Mutating a minibinder against ubiquitin-conjugating enzyme E2 2

The target was ubiquitin-conjugating enzyme E2 2 from Pezizomycotina fungi, one of a family of enzymes that carry ubiquitin for attachment to other proteins. The binding site lay on its C-terminal helices and tail, where polar and hydrophobic side chains sit close together.

Target sequence: MSSSQSPASRRLLQELKKHDSSVSAQYMEELGPVSDDDILHWSCILLGPQGTAYEGCRWKIDIQIPETYPQQPPVLTFKTPVLHPNVHDKTGEICLDLLRGTAWSPLYTIEKTVEAVSHLLSEPEITSPLNVDAANVLRAGDQVGYESLVRIWGVMFAGKPPTLGRF

Starting binder sequence: EEEEGEEEEEEEEEEEEYKALESFAKLLEKQIDWLIKNNYYNTEITKEILDTLKHRLKIVKKKMAKLR

Co-folded model of the target and the binder:
Amino acid sequence: MSSSQSPASRRLLQELKKHDSSVSAQYMEELGPVSDDDILHWSCILLGPQGTAYEGCRWKIDIQIPETYPQQPPVLTFKTPVLHPNVHDKTGEICLDLLRGTAWSPLYTIEKTVEAVSHLLSEPEITSPLNVDAANVLRAGDQVGYESLVRIWGVMFAGKPPTLGRF
Amino acid sequence: EEEEGEEEEEEEEEEEEYKALESFAKLLEKQIDWLIKNNYYNTEITKEILDTLKHRLKIVKKKMAKLR
Repeated sequence: MSSSQSPASRRLLQELKKHDSSVSAQYMEELGPVSDDDILHWSCILLGPQGTAYEGCRWKIDIQIPETYPQQPPVLTFKTPVLHPNVHDKTGEICLDLLRGTAWSPLYTIEKTVEAVSHLLSEPEITSPLNVDAANVLRAGDQVGYESLVRIWGVMFAGKPPTLGRF
Repeated sequence: EEEEGEEEEEEEEEEEEYKALESFAKLLEKQIDWLIKNNYYNTEITKEILDTLKHRLKIVKKKMAKLR
């Protein structure tokens, strides 16, 4: 039988039915399956957290969901370039404890994981980075320089309006 | 003895700061080079971005010079 009949598929259809885009609007847009044929491949548009240098940015997030979901977490990847210590600069891989360790819970939803990525943008973890260059800007203590680079990447890659904030 | 330990720790912190600043300067130079090579669109916005990167690079290099 097809994967649409699996426990993962049933759980994901329930999540999709319960997803309220108006409640999640501060974090994301367009959360859902990429196509009708594959419930295990989702995407969304992650919105830059307000009050940060990421504000006004929009990134495409690819969401690959294992057949063992929700016992195993999804894998989320930035498809739009972002400058962040915990996002790999070439692959878009995201290092987030909720998705990789004992902190995962089958009670978490796809929506929760996207929300967690939004929080990660606001609170980078620099002791074990995937992007050492980005982490080193923060280690140098130049918050203004870090935010300038983030804003510039937003304008170049993530649809951030020009002159929305200072570079 | 404790004074010696503090002095060595302070030197290690300055070396780590210098390395972080050096990495940051390299990233800024890479971004500047990318913009110049991709002179796709020579607009007022592109000029502002380039000027900002050059300004940050100047500041970073000044900090590095103070640590030497």

The 68-residue binder presented two helices. The first ran from target Asp133 and Ala140 toward Trp153, while the second reached from target Asp142 across Ile152 to Phe167. Below, residues numbered up to 68 belong to the binder and higher numbers to the target. All structures and binding outcomes were computed, not measured.

The first trial changed Trp34 to Glu, Ile49 to Met and Arg56 to His. Trp34 had rested on Met156 and Phe157, Ile49 had touched Ile152 and Phe167, and Arg56 had formed a salt bridge with Asp142. The variant was predicted to bind better and became the working design. Glu34 only grazed Met156, but the long, flexible Met49 now reached it, and His56 exchanged the salt bridge for a hydrogen bond to Ser148. Either gain may have helped, though neither was tested separately.

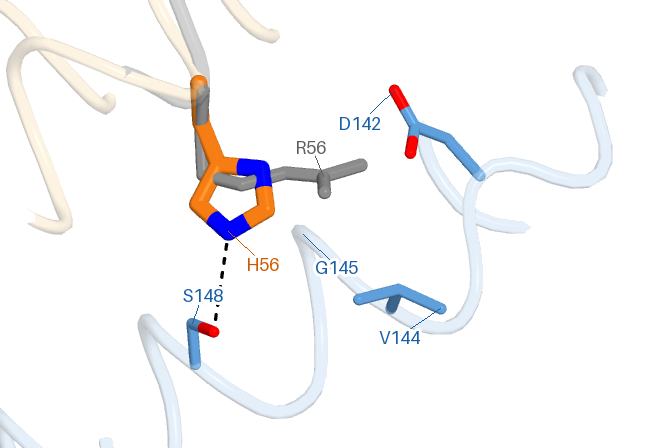
Arg56 to His near Asp142 and Ser148, with the old side chain gray, the new one orange and target residues blue. In every panel, a dashed line is a polar contact in that particular model; the description keeps to bonds found in a majority of the models.

The second trial changed Glu44, which lay against Leu164 in the target's tail, to Gln. The model left affinity about where it was, and the working design stood. Gln44 kept the contact, suggesting that the charge mattered little there.

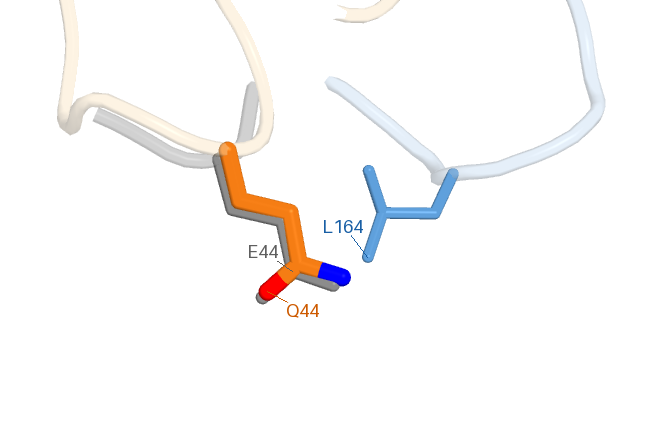
Glu44 to Gln beside Leu164.

The third trial combined Ser23 to Leu, Phe24 to Asp and Glu48 to Phe. Ser23 had hydrogen-bonded to Asp133 and Asn136, Phe24 had lain against Val137 and Leu149, and Glu48 had hydrogen-bonded to the Gly165 backbone. Binding was expected to fall sharply, and the variant was dropped. It could not be reliably placed on the target. Neither Leu nor Phe has a side chain that can hydrogen-bond, which may have contributed.

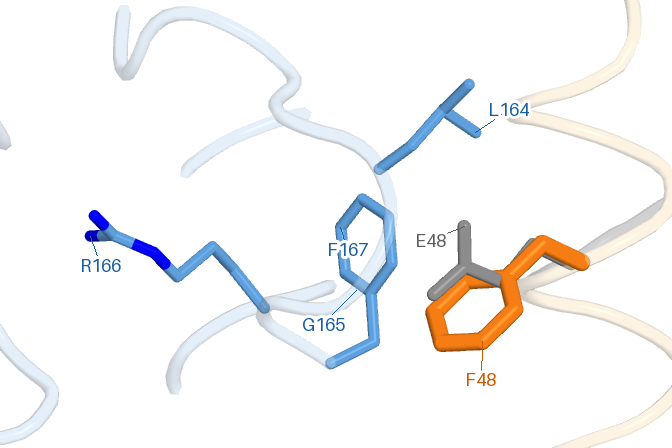
Glu48 to Phe near Leu164, Gly165 and Phe167, overlaid on the earlier pose.

The fourth trial changed Phe24 to Glu and Tyr41 to Trp. Phe24 had touched Val137, Asp142, Gly145 and Leu149, while Tyr41, in the binder's loop, had hydrogen-bonded to the backbone of Val155 and Met156. Predicted affinity increased, and both mutations entered the working design. Glu24 touched Val137 but sat near the like-charged Asp142, and Trp41 found no stable partner, so their own contacts did not explain the gain. A new salt bridge from Lys26 to Asp133 may have helped.

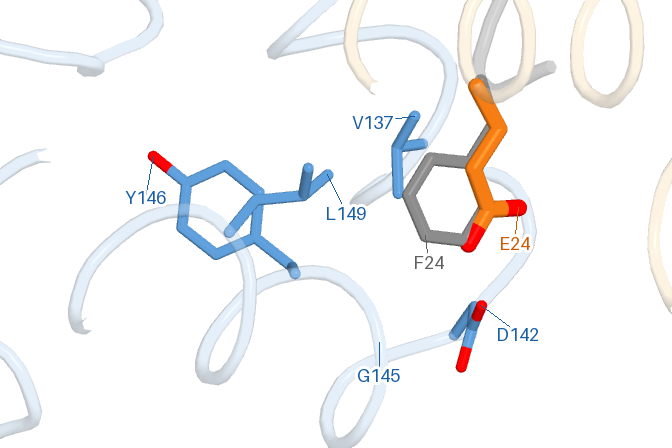
Phe24 to Glu among Val137, Asp142 and Leu149.

The fifth trial changed Ala20, which had brushed Asn136, Val137 and Ala140, to His. This variant was predicted to bind far worse and was discarded. No dependable binding arrangement emerged, perhaps because the ring was too bulky for a spot so close to the target helix.

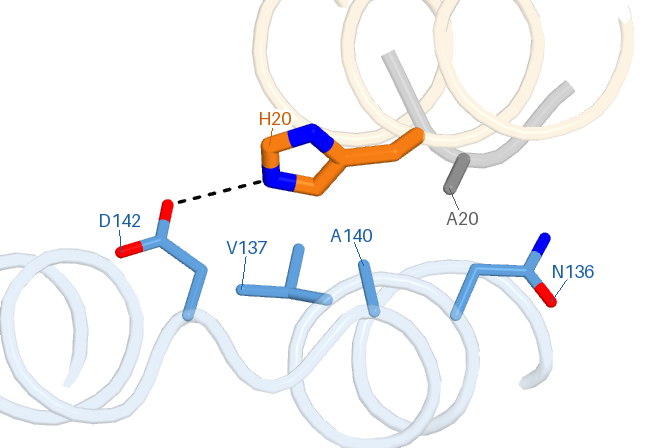
Ala20 to His near Asn136, Val137 and Ala140.

The sixth trial changed the same lightly touching Ala20 to Asn. The model suggested roughly unchanged affinity, so Ala stayed. Asn20 settled against Arg139 and Ala140, while the Lys26 salt bridge disappeared. The position apparently had room for a small amide, though not for histidine's ring.

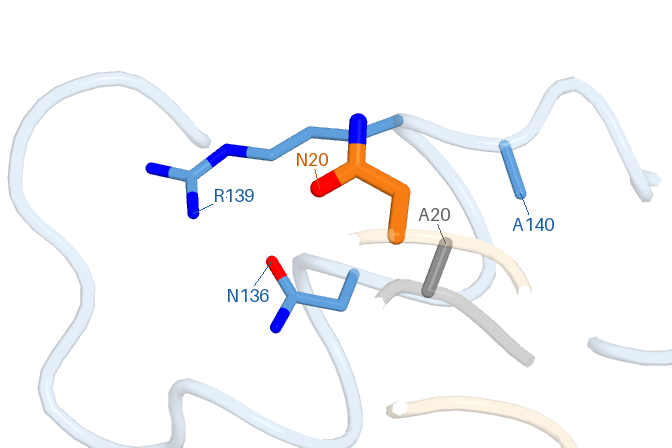
Ala20 to Asn beside Arg139 and Ala140.

The seventh trial changed Glu48 to Trp. The glutamate had lain against Leu164 and Phe167 and hydrogen-bonded to the Gly165 backbone. Binding was expected to decrease greatly, and Glu was retained. Trp48 touched the same two side chains but lost the hydrogen bond, and Glu44 lost contact with Leu164. Extra hydrophobic surface seemingly could not replace a well-placed polar group.

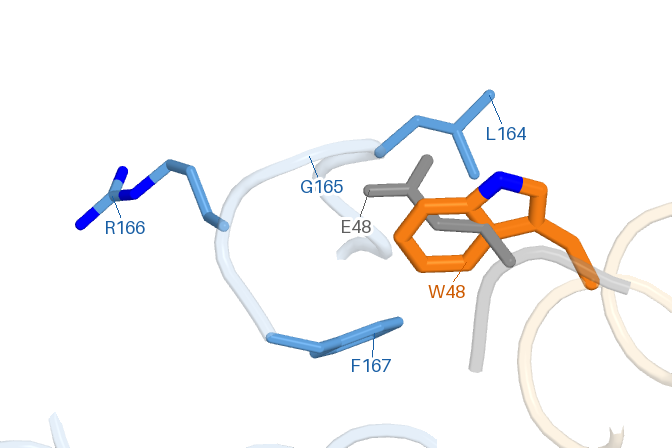
Glu48 to Trp against Leu164, Gly165 and Phe167.

The eighth trial combined Ser23 to His, Leu27 to Lys and Leu53 to Met. Ser23 had bonded to Asp133 and Asn136, Leu27 had touched Leu83, Asp133 and Leu149, and Leu53 had touched Ile152. Computed affinity dropped steeply, and the variant was set aside. Its position on the target was uncertain. Crowding at 23 or a charge among the leucines at 27 could have been responsible.

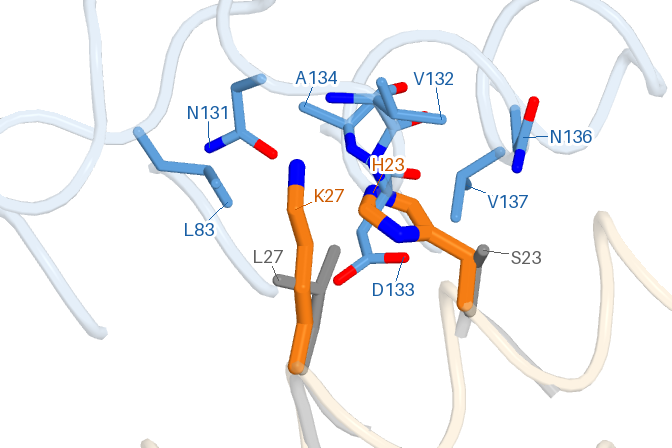
Leu27 to Lys and Ser23 to His near Leu83, Asp133 and Asn136, overlaid on the earlier pose.

The ninth trial changed Lys19 to Trp, Glu34 to Val and Leu35 to Phe. Lys19 had only skimmed Asn136, Glu34 had lain along Trp153, Met156 and Phe157, and Leu35 had touched Met156. The variant was predicted to bind much more weakly and was not kept. With no reliable model of the complex, contacts could not explain the loss.

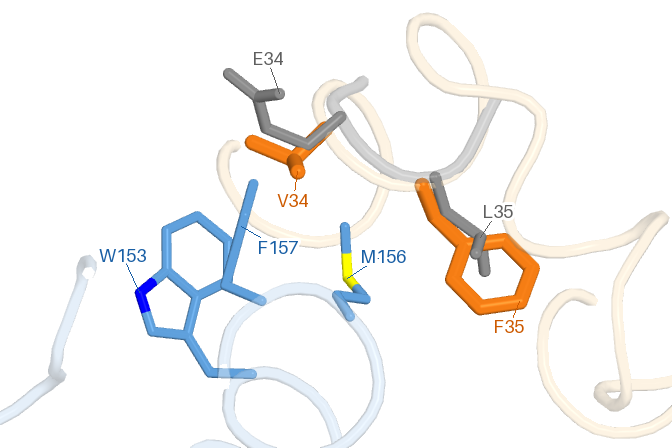
Glu34 to Val and Leu35 to Phe near Trp153, Met156 and Phe157, overlaid on the earlier pose.

The tenth trial changed Glu24 to Tyr and Thr52 to Phe. Glu24 had touched Val137 close to Asp142, and Thr52 had touched Ile152 and Phe167. The model put affinity lower than before, so neither was adopted. Tyr24 hydrogen-bonded to Asp142 and reached Leu149, and Phe52 added Ser148, but the Lys26 salt bridge was lost. The added contacts left the decline largely unexplained.

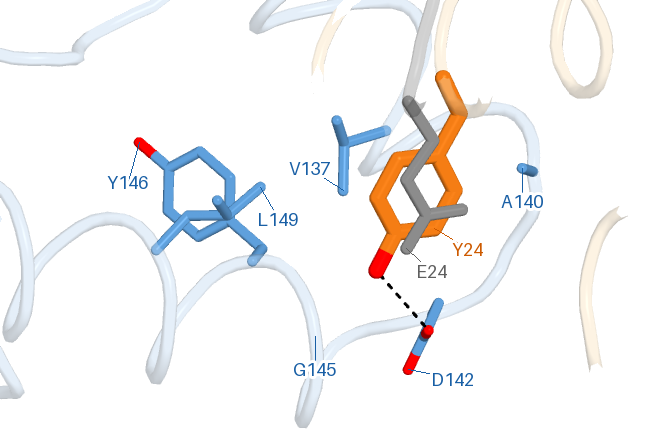
Glu24 to Tyr among Val137, Asp142 and Leu149.

The eleventh trial changed Lys26, the salt-bridge partner of Asp133, to Arg, and Leu53, which touched Ile152, to Met. Binding was expected to stay about level, and the working design was unchanged. Both replacements kept those contacts, as might be expected when charge and hydrophobic character are conserved. This also made Met53 an unlikely culprit in the eighth trial.

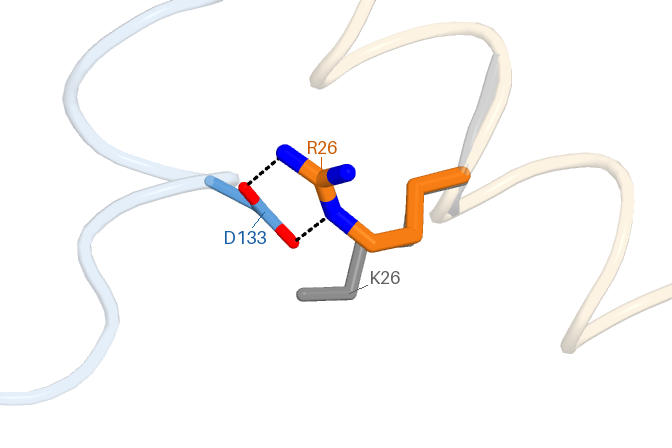
Lys26 to Arg beside Asp133.

The twelfth trial combined Leu27 to Tyr, Gln31 to Leu and Glu48 to His. Leu27 had touched Leu83, Asp133 and Leu149, while Gln31 and Glu48 had hydrogen-bonded to the backbone of Leu149 and Gly165, respectively. Predicted affinity decreased sharply, and the variant was rejected. Both backbone bonds vanished, as did both of Ser23's hydrogen bonds. The larger Tyr27 may have displaced that neighboring serine, but the three effects could not be separated.

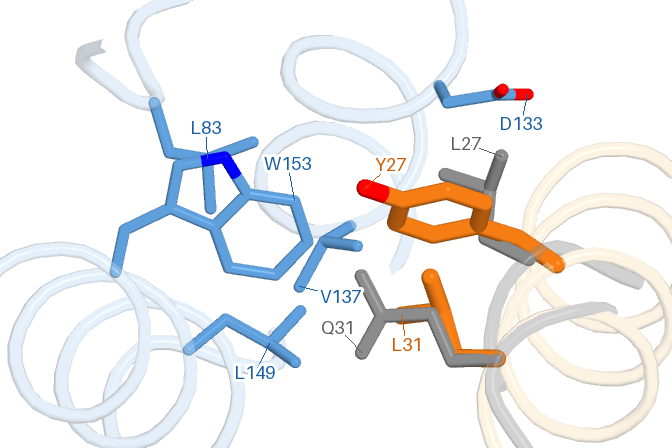
Leu27 to Tyr and Gln31 to Leu near Asp133, Leu149 and Trp153, with the old binder overlaid on the new pose.

The thirteenth trial changed Ser23, bonded to Asp133 and Asn136, to Gly, and Glu24, which touched Val137, to His. The variant was predicted to bind far worse and went no further. His24 gained a hydrogen bond to Asp142, but Gly23 hardly reached the serine's partners. Losing the hydroxyl was a plausible cause, and glycine also tends to destabilize helices.

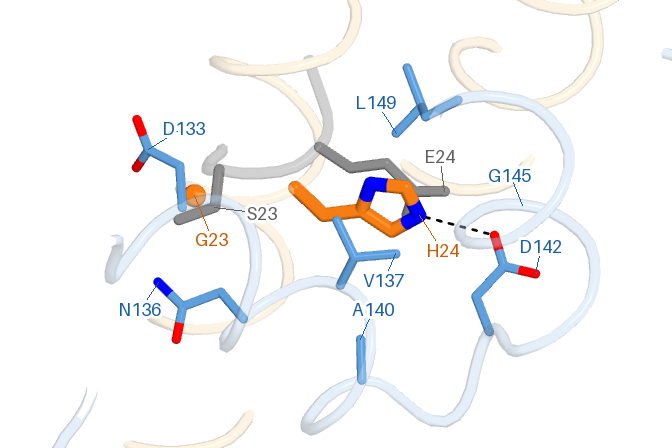
Glu24 to His and Ser23 to Gly near Asp133, Asn136 and Asp142.

The fourteenth trial changed Glu17, which had no lasting contact with the target, to Leu. The model suggested higher affinity, and Leu17 joined the working design. It rested on Ala140, and Ala20 closed against Asn136, Arg139 and Ala140, although the Lys26 salt bridge was lost. Covering the alanine's methyl group with a hydrophobic side chain probably seated this end of the helix more snugly.

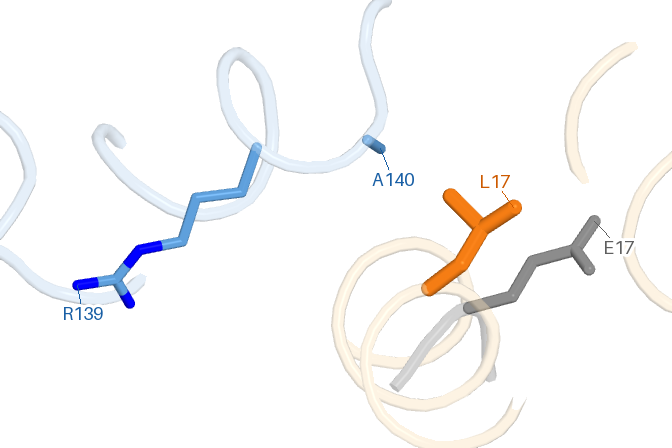
Glu17 to Leu beside Arg139 and Ala140.

The fifteenth trial changed Leu27, which lay against Asp133 and Leu149, to Ile. Binding was expected to weaken greatly, so Leu remained. Ile27 kept both contacts and added Leu83, but Leu53 lost touch with Leu149. Isoleucine branches closer to the backbone, and that shape may have disturbed the packing between helices.

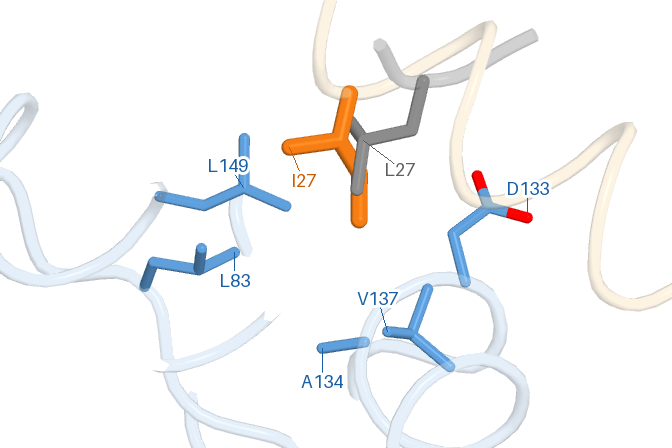
Leu27 to Ile among Leu83, Asp133 and Leu149.

The sixteenth trial combined Ala20 to His, Ile45 to Trp and Thr52 to Gln. Ala20 had sat against Asn136, Arg139 and Ala140, Ile45 against Pro162, Leu164 and Phe167, and Thr52 against Phe167. Computed affinity fell heavily, and the variant was abandoned. No trustworthy arrangement was found. His20 alone had done the same earlier, so little could be inferred about the other two mutations.

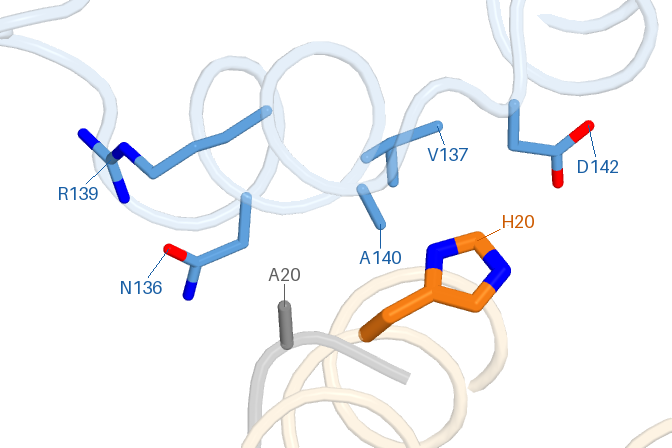
Ala20 to His near Asn136, Arg139 and Ala140.

The seventeenth trial changed Glu24 to Thr and Gln31 to Met. Glu24 had touched Val137 and Asp142, and Gln31 had touched Leu149 and hydrogen-bonded to Trp153. The variant was predicted to bind far worse and was not adopted. Thr24 kept only Val137, while Met31 lay against Leu149, Ile152 and Trp153 without the hydrogen bond. Losing that bond may have mattered, though Thr24 could share the blame.

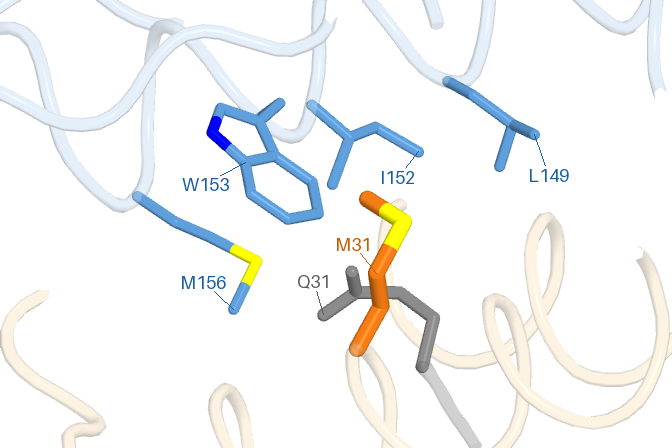
Gln31 to Met among Leu149, Ile152 and Trp153.

The best design was therefore that of the fourteenth trial, carrying Leu17, Glu24, Glu34, Trp41, Met49 and His56. It was predicted to bind far better than the start, with a confidently modelled interface in which Trp41 now rested on Val155 and Met156.

Final binder sequence: EEEEGEEEEEEEEEEELYKALESEAKLLEKQIDELIKNNYWNTEITKEMLDTLKHHLKIVKKKMAKLR

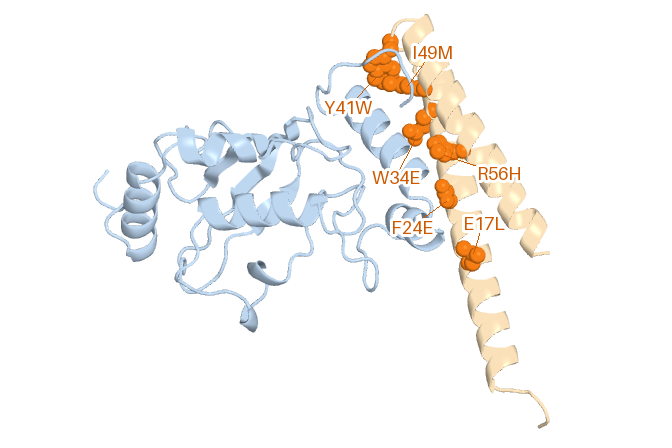
The final complex, with the target pale blue, the binder pale orange and mutated side chains as orange spheres.

For this target, the predictions favored a hydrophobic strip held between precise polar contacts. On the first helix, that meant Leu17 over Ala140, a small residue at 20, and leucine specifically at 27, against Leu149. On the second, Ile45, Met49 and Leu53 covered the patch formed by Ile152, Leu164 and Phe167. The favored polar groups were Ser23 for Asp133 and Asn136, Gln31 for Trp153, Glu48 for the Gly165 backbone and His56 for Ser148, although only Glu48 was tested alone. Glu24 was accepted despite the nearby Asp142, and conservative mutations were tolerated at 26, 44 and 53. The predictions argued against histidine at 20, isoleucine at 27, aromatic rings at 48 and, less directly, giving up the hydrogen bonds at 23 and 31.